Biochemist: The target is a toxin from Desulfuromonadia: MQEFHYFPTPNFAARLSKIEKHDPPGHARILGVIDRLLKNPGDADGWMHGAFQGRLKKYVGRRDYRLIYHWCELCRKEGKKFEDKCGFCQQVQDNSVVFFEIYHKNEANRI

The starting binder is a nanobody, numbered sequentially rather than by an antibody scheme: EVQLVESGGGVVQPGGSLRLSCVASRITYSLEFVAWYRQTPGNQRDWLATIFENGVSNYADSVKGRFTVSRDNAKNTVYLQMNSLRPEDTALYYCRDLENEYWGQGTLVTVSS

The predicted pose of the binder on its target:
């Protein structure tokens, strides 16, 4: 099995759609990073503090965007740490990646 | 300010083994969420492995089965055990603290006959 299953939250999907309209090159870079994380979700750049505390982050491009994600195997080994934030836990296999949020570096104060 | 310090690099023949170590510059700084990378001249740093706070680890396909990341909590040290080394493993190896995004200066590994 070479790839993990893709599970965008409604928030992530909405934000990705907005970026497609307003920054098509940025959207393409984000899709590339999503593809890499679906192959290697452990290749994180760190984790979030604050509202998304403990979820993983990945930088996009020259650090223009941040993706907030987690993968289900790790979450379950943490005692289903994000079960109540995710909404997918009963539906998905361990080899799944949930994407929670994407934001531009200039939007960091909203997160 | 915290910096990471890698050690254990050197020259080894193909098929050989090395163990790299990663420590923080401050004895009180706990290393719990750490990744290893390597870099050859003119290229981006390549991710190799991550060890998470709970001890779970994840590896790039290129090193899976040959490299093992581990942590010794008593010594506050993260290790990269590298076995079955090949000439293409020649690189500058870095550890990175993913909690606060600190980097080390790197330790050189040369695999040659």
């Amino acid at each position: 099995m070479q790839e993990f299953h893709y599970f965008p939250t409604p928030n992530f999907a909405a934000r990705l759609s907005k970026i497609e309209k307003h920054d098509p090159p940025g959207h393409a870079r984000i899709l590339g990073v999503i593809d890499r994380l679906l192959k290697n979700p452990g290749d994180a750049d760190g984790w979030m503090h604050g509202a998304f505390q403990g979820r993983l982050k990945k930088y996009v491009g020259r650090r223009d965007y941040r993706l907030i994600y987690h993968w289900c195997e790790l979450c379950r080994k943490e005692g289903k740490k994000f079960e109540d934030k995710c909404g997918f836990c009963q539906q998905v296999q361990d080899n799944s990646v949930v994407f929670f949020e994407i934001y531009h570096k200039n939007e960091a104060n909203r997160i | 300010e915290v910096q990471l310090v890698e050690s254990g690099g050197g020259v080894v023949q193909p098929g050989g083994s090395l163990r790299l170590s990663c420590v923080a510059s401050r004895i009180t700084y706990s290393l719990e969420f750490v990744a290893w990378y390597r870099q050859t001249p003119g290229n981006q740093r390549d991710w190799l492995a991550t060890i998470f706070e709970n001890g779970v680890s994840n590896y790039a396909d290129s090193v899976k089965g040959r490299f093992t990341v581990s942590r010794d909590n008593a010594k506050n040290t993260v290790y990269l055990q590298m076995n079955s080394l090949r000439p293409e493993d020649t690189a500058l190896y870095y550890c990175r603290d993913l909690e606060n995004e600190y980097w080390g200066q790197g330790t050189l590994v040369t695999v040659s006959s």

Where do they meet?

Structural biologist: The binder's CDR2 lies against target G42 in a loop, L56 and W71 in strands, and L74 in a helix. CDR3 reaches the target's charged D45, K57 and R63, and all three CDRs touch target W47. Every structure and outcome here is a computed prediction, plausible but unverified.

Biochemist: Take F52→V/E99→L. Binder F52 rests against target G42, L56, W71 and L74, while E99 hydrogen-bonds to target W47. Does the pair compromise recognition?

Structural biologist: Yes, predicted recognition suffers badly, and no reliable binding arrangement emerges. Valine may be too small for that hydrophobic patch, though either substitution could be responsible.

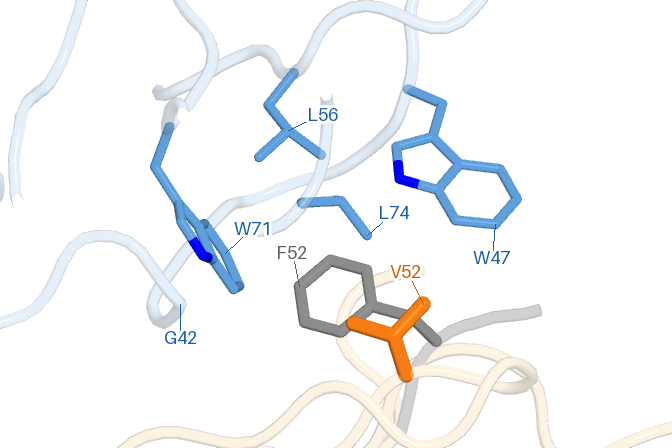
F52→V beside target L56, W71 and L74, with the old side chain gray, the new one orange and target residues blue. The close-ups each come from a single predicted structure, whose polar contacts are dashed; only those that persist from model to model count as bonds in the text.

Biochemist: Gain, loss or no change from R96→P/E99→D, which replaces CDR3's partners for target D45 and W47?

Structural biologist: Essentially no predicted change. Proline loses the salt bridge and aspartate only grazes target W47 and H49, but a new hydrogen bond from binder E32 to target W47 may compensate.

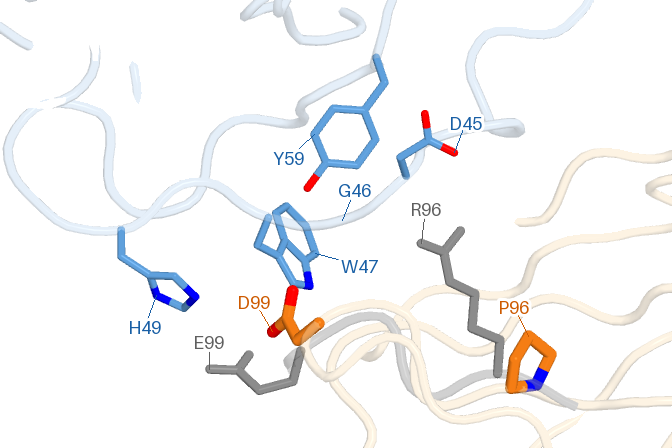
R96→P/E99→D near target D45, W47 and H49.

Biochemist: In T50→K/Y59→I, the old threonine hydrogen-bonds to target G42's backbone and the tyrosine brushes target N40. Does this variant outperform the reference, still our starting design?

Structural biologist: No, it is predicted to underperform severely, with no convincing placement. Lysine may be too long to fit beside that loop.

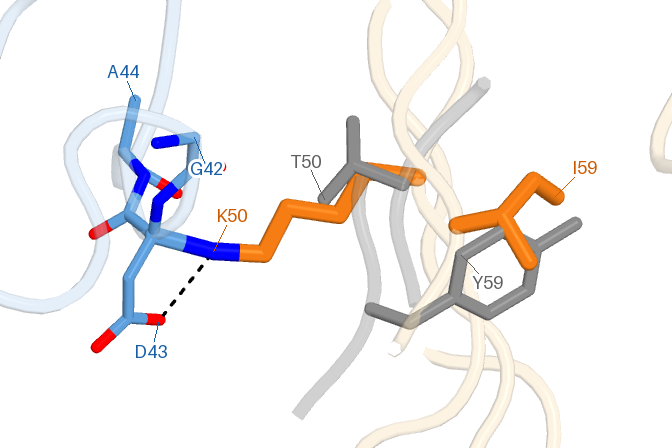
T50→K/Y59→I with target G42, D43 and A44.

Biochemist: Is E53→M/R96→H a better binder? The glutamate leans on target W47, and the arginine pairs with target D45.

Structural biologist: No, it is modelled as poorer. Methionine finds no lasting contact, while histidine hydrogen-bonds to target D45's backbone. Binder E99 also loses its hydrogen bond, so reduced contact around target W47 may contribute.

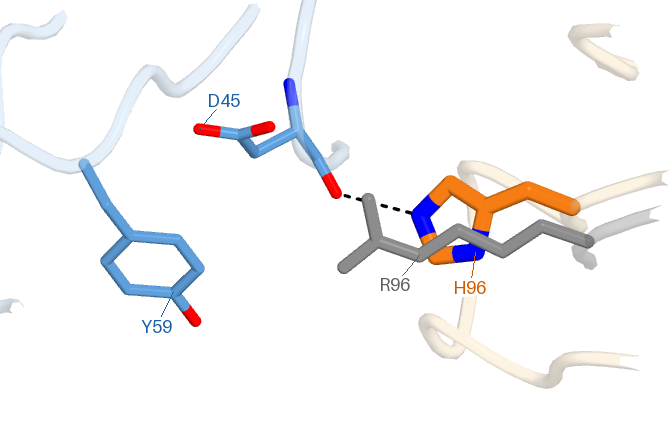
R96→H near target D45 and Y59.

Biochemist: Would F33→L/V56→I hurt the grip? F33 in CDR1 covers target G46 and W47, and V56 in CDR2 meets target L74.

Structural biologist: Yes, binding is expected to weaken. Both keep their partners and isoleucine adds target K77, so the contacts don't explain it.

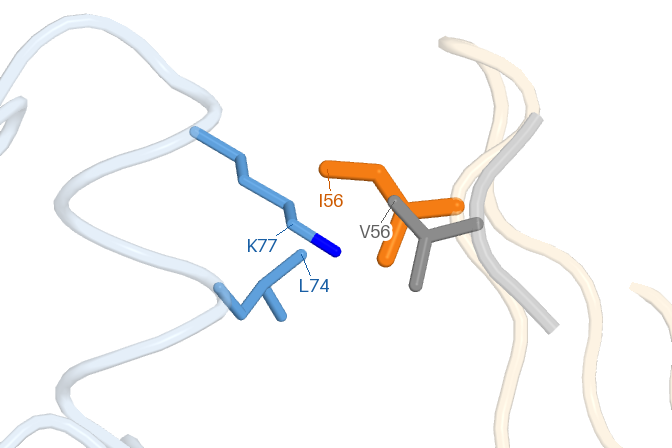
V56→I beside target L74 and K77.

Biochemist: Does E99→R, reversing the charge of a residue hydrogen-bonded to target W47, compromise recognition?

Structural biologist: No, predicted recognition is about the same. Arginine still lies against the ring, although the hydrogen bond goes, as do salt bridges to target D45 and R63. That hydrogen bond seems dispensable.

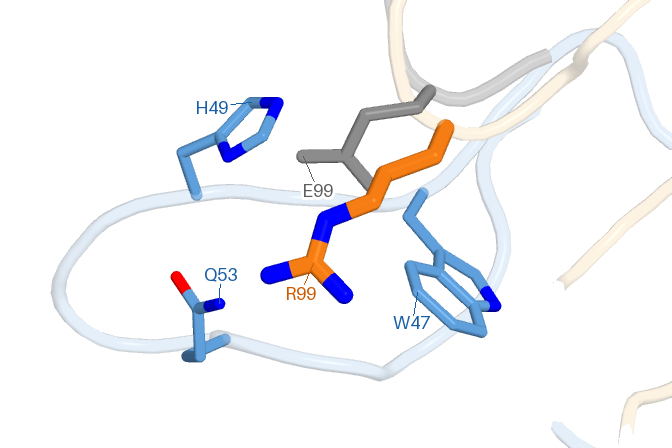
E99→R near target W47, H49 and Q53.

Biochemist: Gain, loss or no change from F33→A, removing the ring that covers target G46 and W47?

Structural biologist: A large predicted gain, making this the reference. Alanine still touches target W47, and binder T50, F52 and V56 gain packing against target G42, W47 and W71, respectively. A small residue probably lets CDR2 settle in, outweighing the loss of binder R96's salt bridge and E99's hydrogen bond.

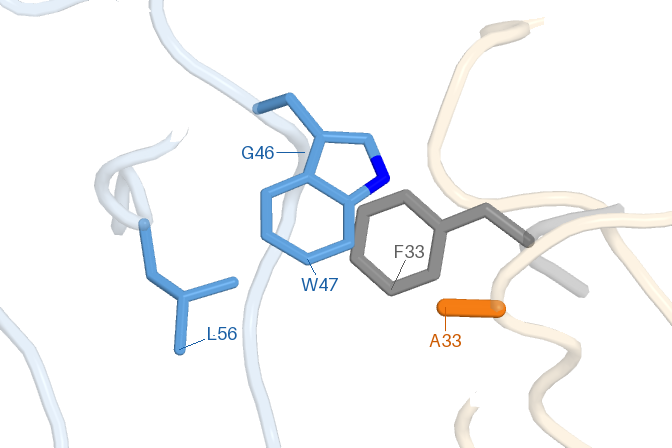
F33→A beside target G46, W47 and L56.

Biochemist: With A33→G/N54→V, we replace that alanine and a CDR2 asparagine skimming target L74, K77 and E78. Is it correct to say this outperforms the reference?

Structural biologist: Correct, by prediction, and both substitutions carry forward. Glycine hardly reaches target W47, while valine nestles against target K77 and E78, plausibly using the hydrocarbon stems of those charged side chains.

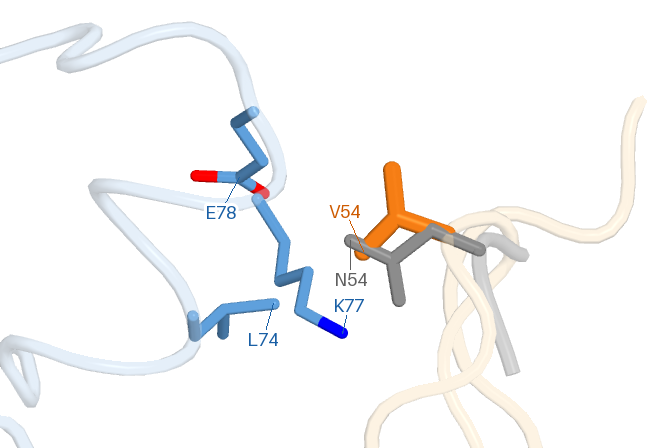
N54→V beside target L74, K77 and E78.

Biochemist: Is V54→W/E101→S a better binder? Besides that valine on the helix, it replaces a glutamate that hydrogen-bonds to target Y59 and pairs with target R63.

Structural biologist: No, it is predicted to be far poorer, without a dependable pose. Tryptophan may crowd the helix, and serine cannot supply the salt bridge.

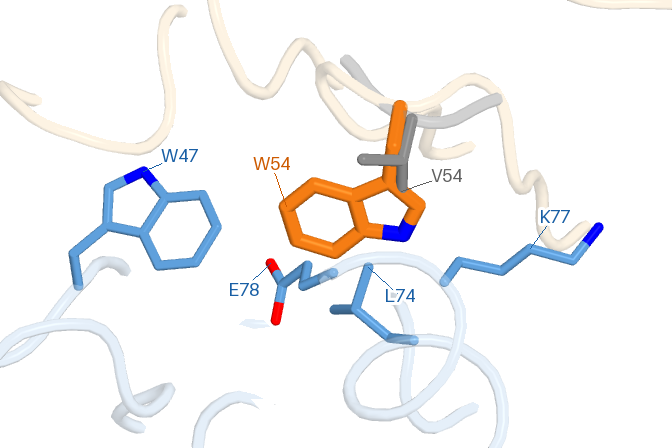
V54→W laid onto the earlier pose, near target L74, K77 and E78.

Biochemist: Would R96→P alone hurt the grip? The arginine now hydrogen-bonds to target D45's backbone.

Structural biologist: Yes, modelled binding weakens. Proline makes no stable contact, and binder E101 loses its bonds to target Y59 and R63. Proline probably disturbs CDR3, a cost that new contacts may have offset in the earlier pairing.

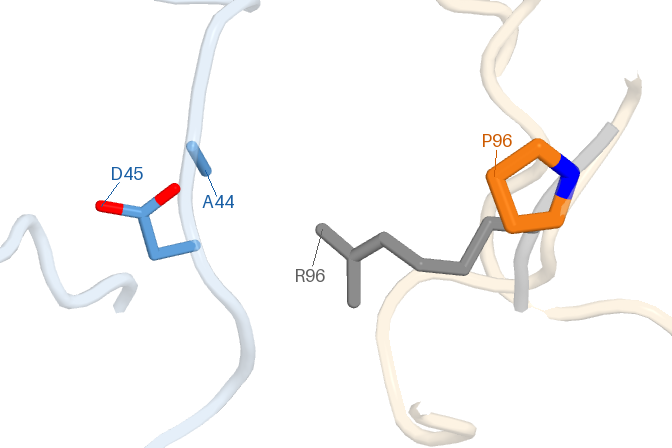
R96→P near target A44 and D45.

Biochemist: Does T50→Q/V54→N compromise recognition? The threonine holds target G42, and the valine meets target K77 and E78.

Structural biologist: Yes, severely in the prediction, which cannot place the binder with confidence. Glutamine, like lysine, may overfill position 50, while asparagine offers the helix less nonpolar surface.

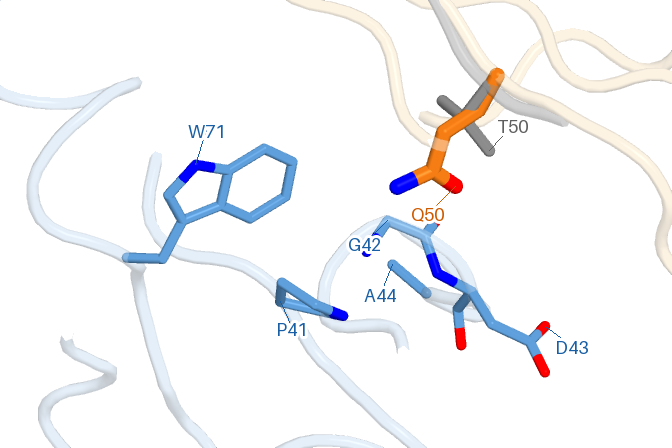
T50→Q laid onto the earlier pose, near target G42, D43 and W71.

Biochemist: Gain, loss or no change from F52→N/V56→R? The phenylalanine contacts target W47, L56, W71 and L74, and the valine contacts target W71, E73, L74 and K77.

Structural biologist: A large predicted loss, with no trustworthy arrangement. Polar replacements probably suit this largely hydrophobic surface poorly.

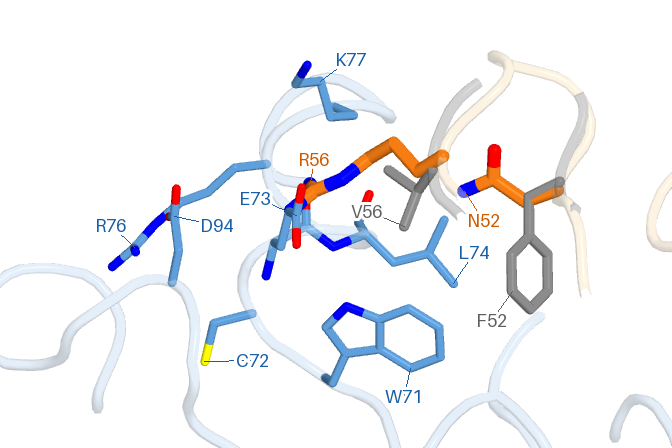
F52→N/V56→R laid onto the earlier pose, near target W71, E73, L74 and K77.

Biochemist: V54→D/N58→L changes the valine on the helix and an asparagine that touches target N40 and hydrogen-bonds to target G42's backbone. Does it outperform the reference?

Structural biologist: No, it is computed to underperform greatly. The binder shifts: leucine meets target G42, W71 and L74, aspartate grazes target W47, and binder F52 leaves target W71 and L74. Losing that aromatic packing is probably costly.

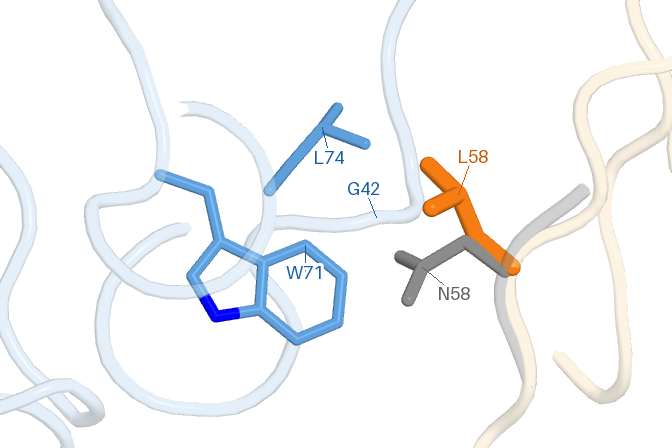
N58→L near target G42, W71 and L74, with the old binder laid onto the new pose.

Biochemist: Is V54→E/N58→I, at those same helix and loop contacts, a better binder?

Structural biologist: No, it is predicted to be much poorer, and its placement is uncertain. Isoleucine's side chain cannot hydrogen-bond to the loop, and glutamate might repel target E78.

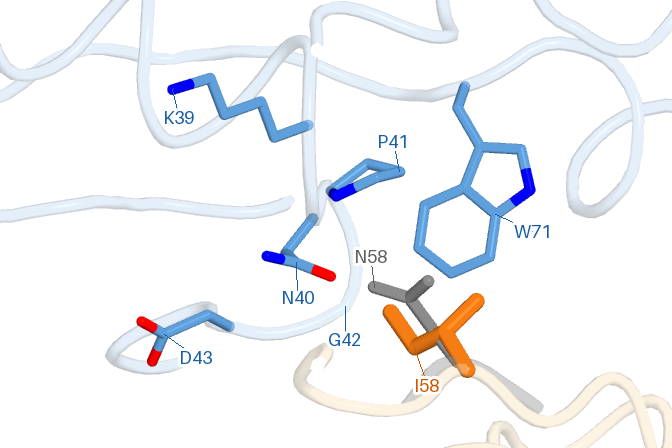
N58→I laid onto the earlier pose, near target N40, G42 and W71.

Biochemist: Would S57→T/N58→D hurt the grip? The serine has no regular partner, and the asparagine holds target N40 and G42.

Structural biologist: No, the predicted grip improves, and this becomes the reference. Threonine just brushes target W71. Aspartate keeps the bond to target G42, touches target W71 and hydrogen-bonds to target N40, as does binder Y59's backbone. That richer network likely helps, though neither substitution is isolated.

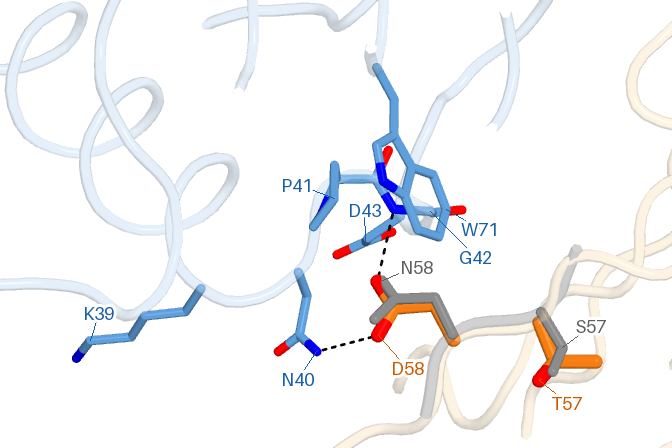
S57→T/N58→D beside target N40, G42 and W71.

Biochemist: Does G33→R/V56→L compromise recognition? The glycine scarcely meets target W47, and the valine sits against target W71 and the helix.

Structural biologist: Yes, predicted recognition falls sharply. Leucine keeps valine's partners and arginine reaches target W47. CDR3 gains bonds to target D45 and H49, but its L98 leaves target W47 and its E101 loses target R63. Added bulk at either position may spoil the fit.

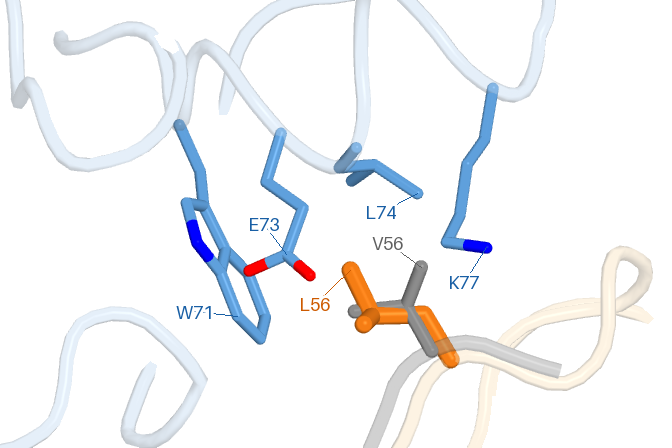
V56→L beside target W71, E73, L74 and K77.

Biochemist: Gain, loss or no change from E99→Y/E101→F? The first glutamate touches target W47 and hydrogen-bonds to target H49; the second bonds to target Y59 and R63.

Structural biologist: A large computed loss. Tyrosine lies against target W47 and H49, but phenylalanine finds no steady partner. Losing the polar bonds, including the salt bridge, is a likely cause.

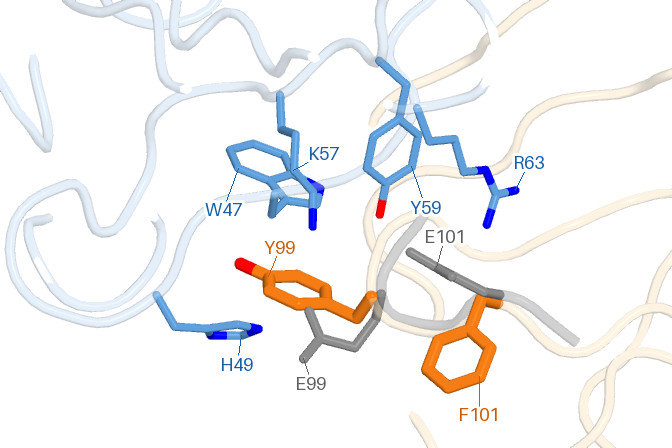
E99→Y/E101→F near target W47, H49, Y59 and R63.

Biochemist: Does V54→N alone, replacing the valine against target K77 and E78, outperform the reference?

Structural biologist: No, it is predicted to underperform. Asparagine only skims the helix, and binder V56 loses target E73. This isolates position 54 and suggests that valine's nonpolar packing matters.

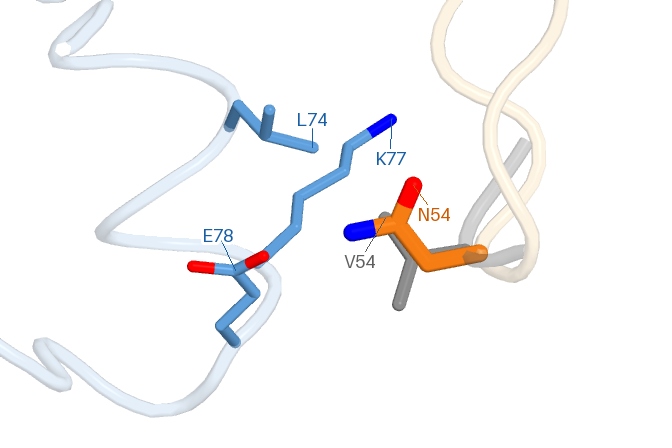
V54→N beside target L74, K77 and E78.

Biochemist: Which design is best overall?

Structural biologist: The one carrying F33→G/N54→V/S57→T/N58→D, predicted to be far better than the start, with a confidently modelled interface: EVQLVESGGGVVQPGGSLRLSCVASRITYSLEGVAWYRQTPGNQRDWLATIFEVGVTDYADSVKGRFTVSRDNAKNTVYLQMNSLRPEDTALYYCRDLENEYWGQGTLVTVSS

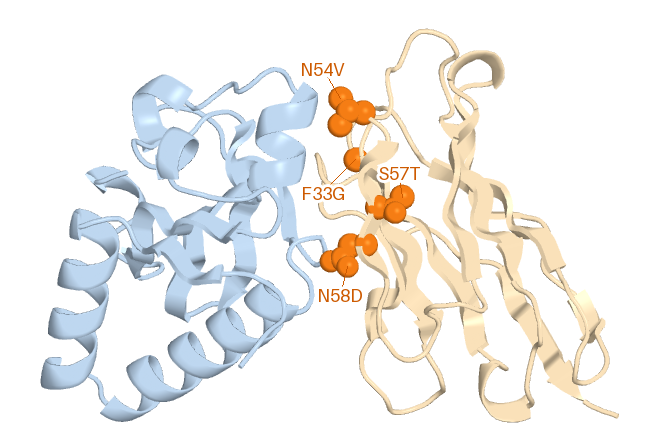
The final complex, with the target pale blue, the binder pale orange and side chains that differ from the start as orange spheres.

Biochemist: What does this target want from a binder?

Structural biologist: The predictions favor a hydrophobic center in CDR2: aromatic F52 against target W47, L56, W71 and L74, with compact valines at 54 and 56 along the helix, and a very small residue at CDR1 position 33. The target's N40–G42 loop suits short hydrogen-bonding side chains, binder T50 and D58, flanked by the binder's framework W47. In CDR3, they favor R96 at target D45's backbone, L98 against target W47, and acidic E101 facing target Y59 and R63, while position 99 appears more tolerant.

They disfavor bulk at binder 33, long side chains at 50, losing the ring at 52, polar residues at 54, larger ones at 56, hydrophobic ones at 58, proline at 96 and losing the charge at 101. Most of those warnings come from paired substitutions, so they are less certain for any single position.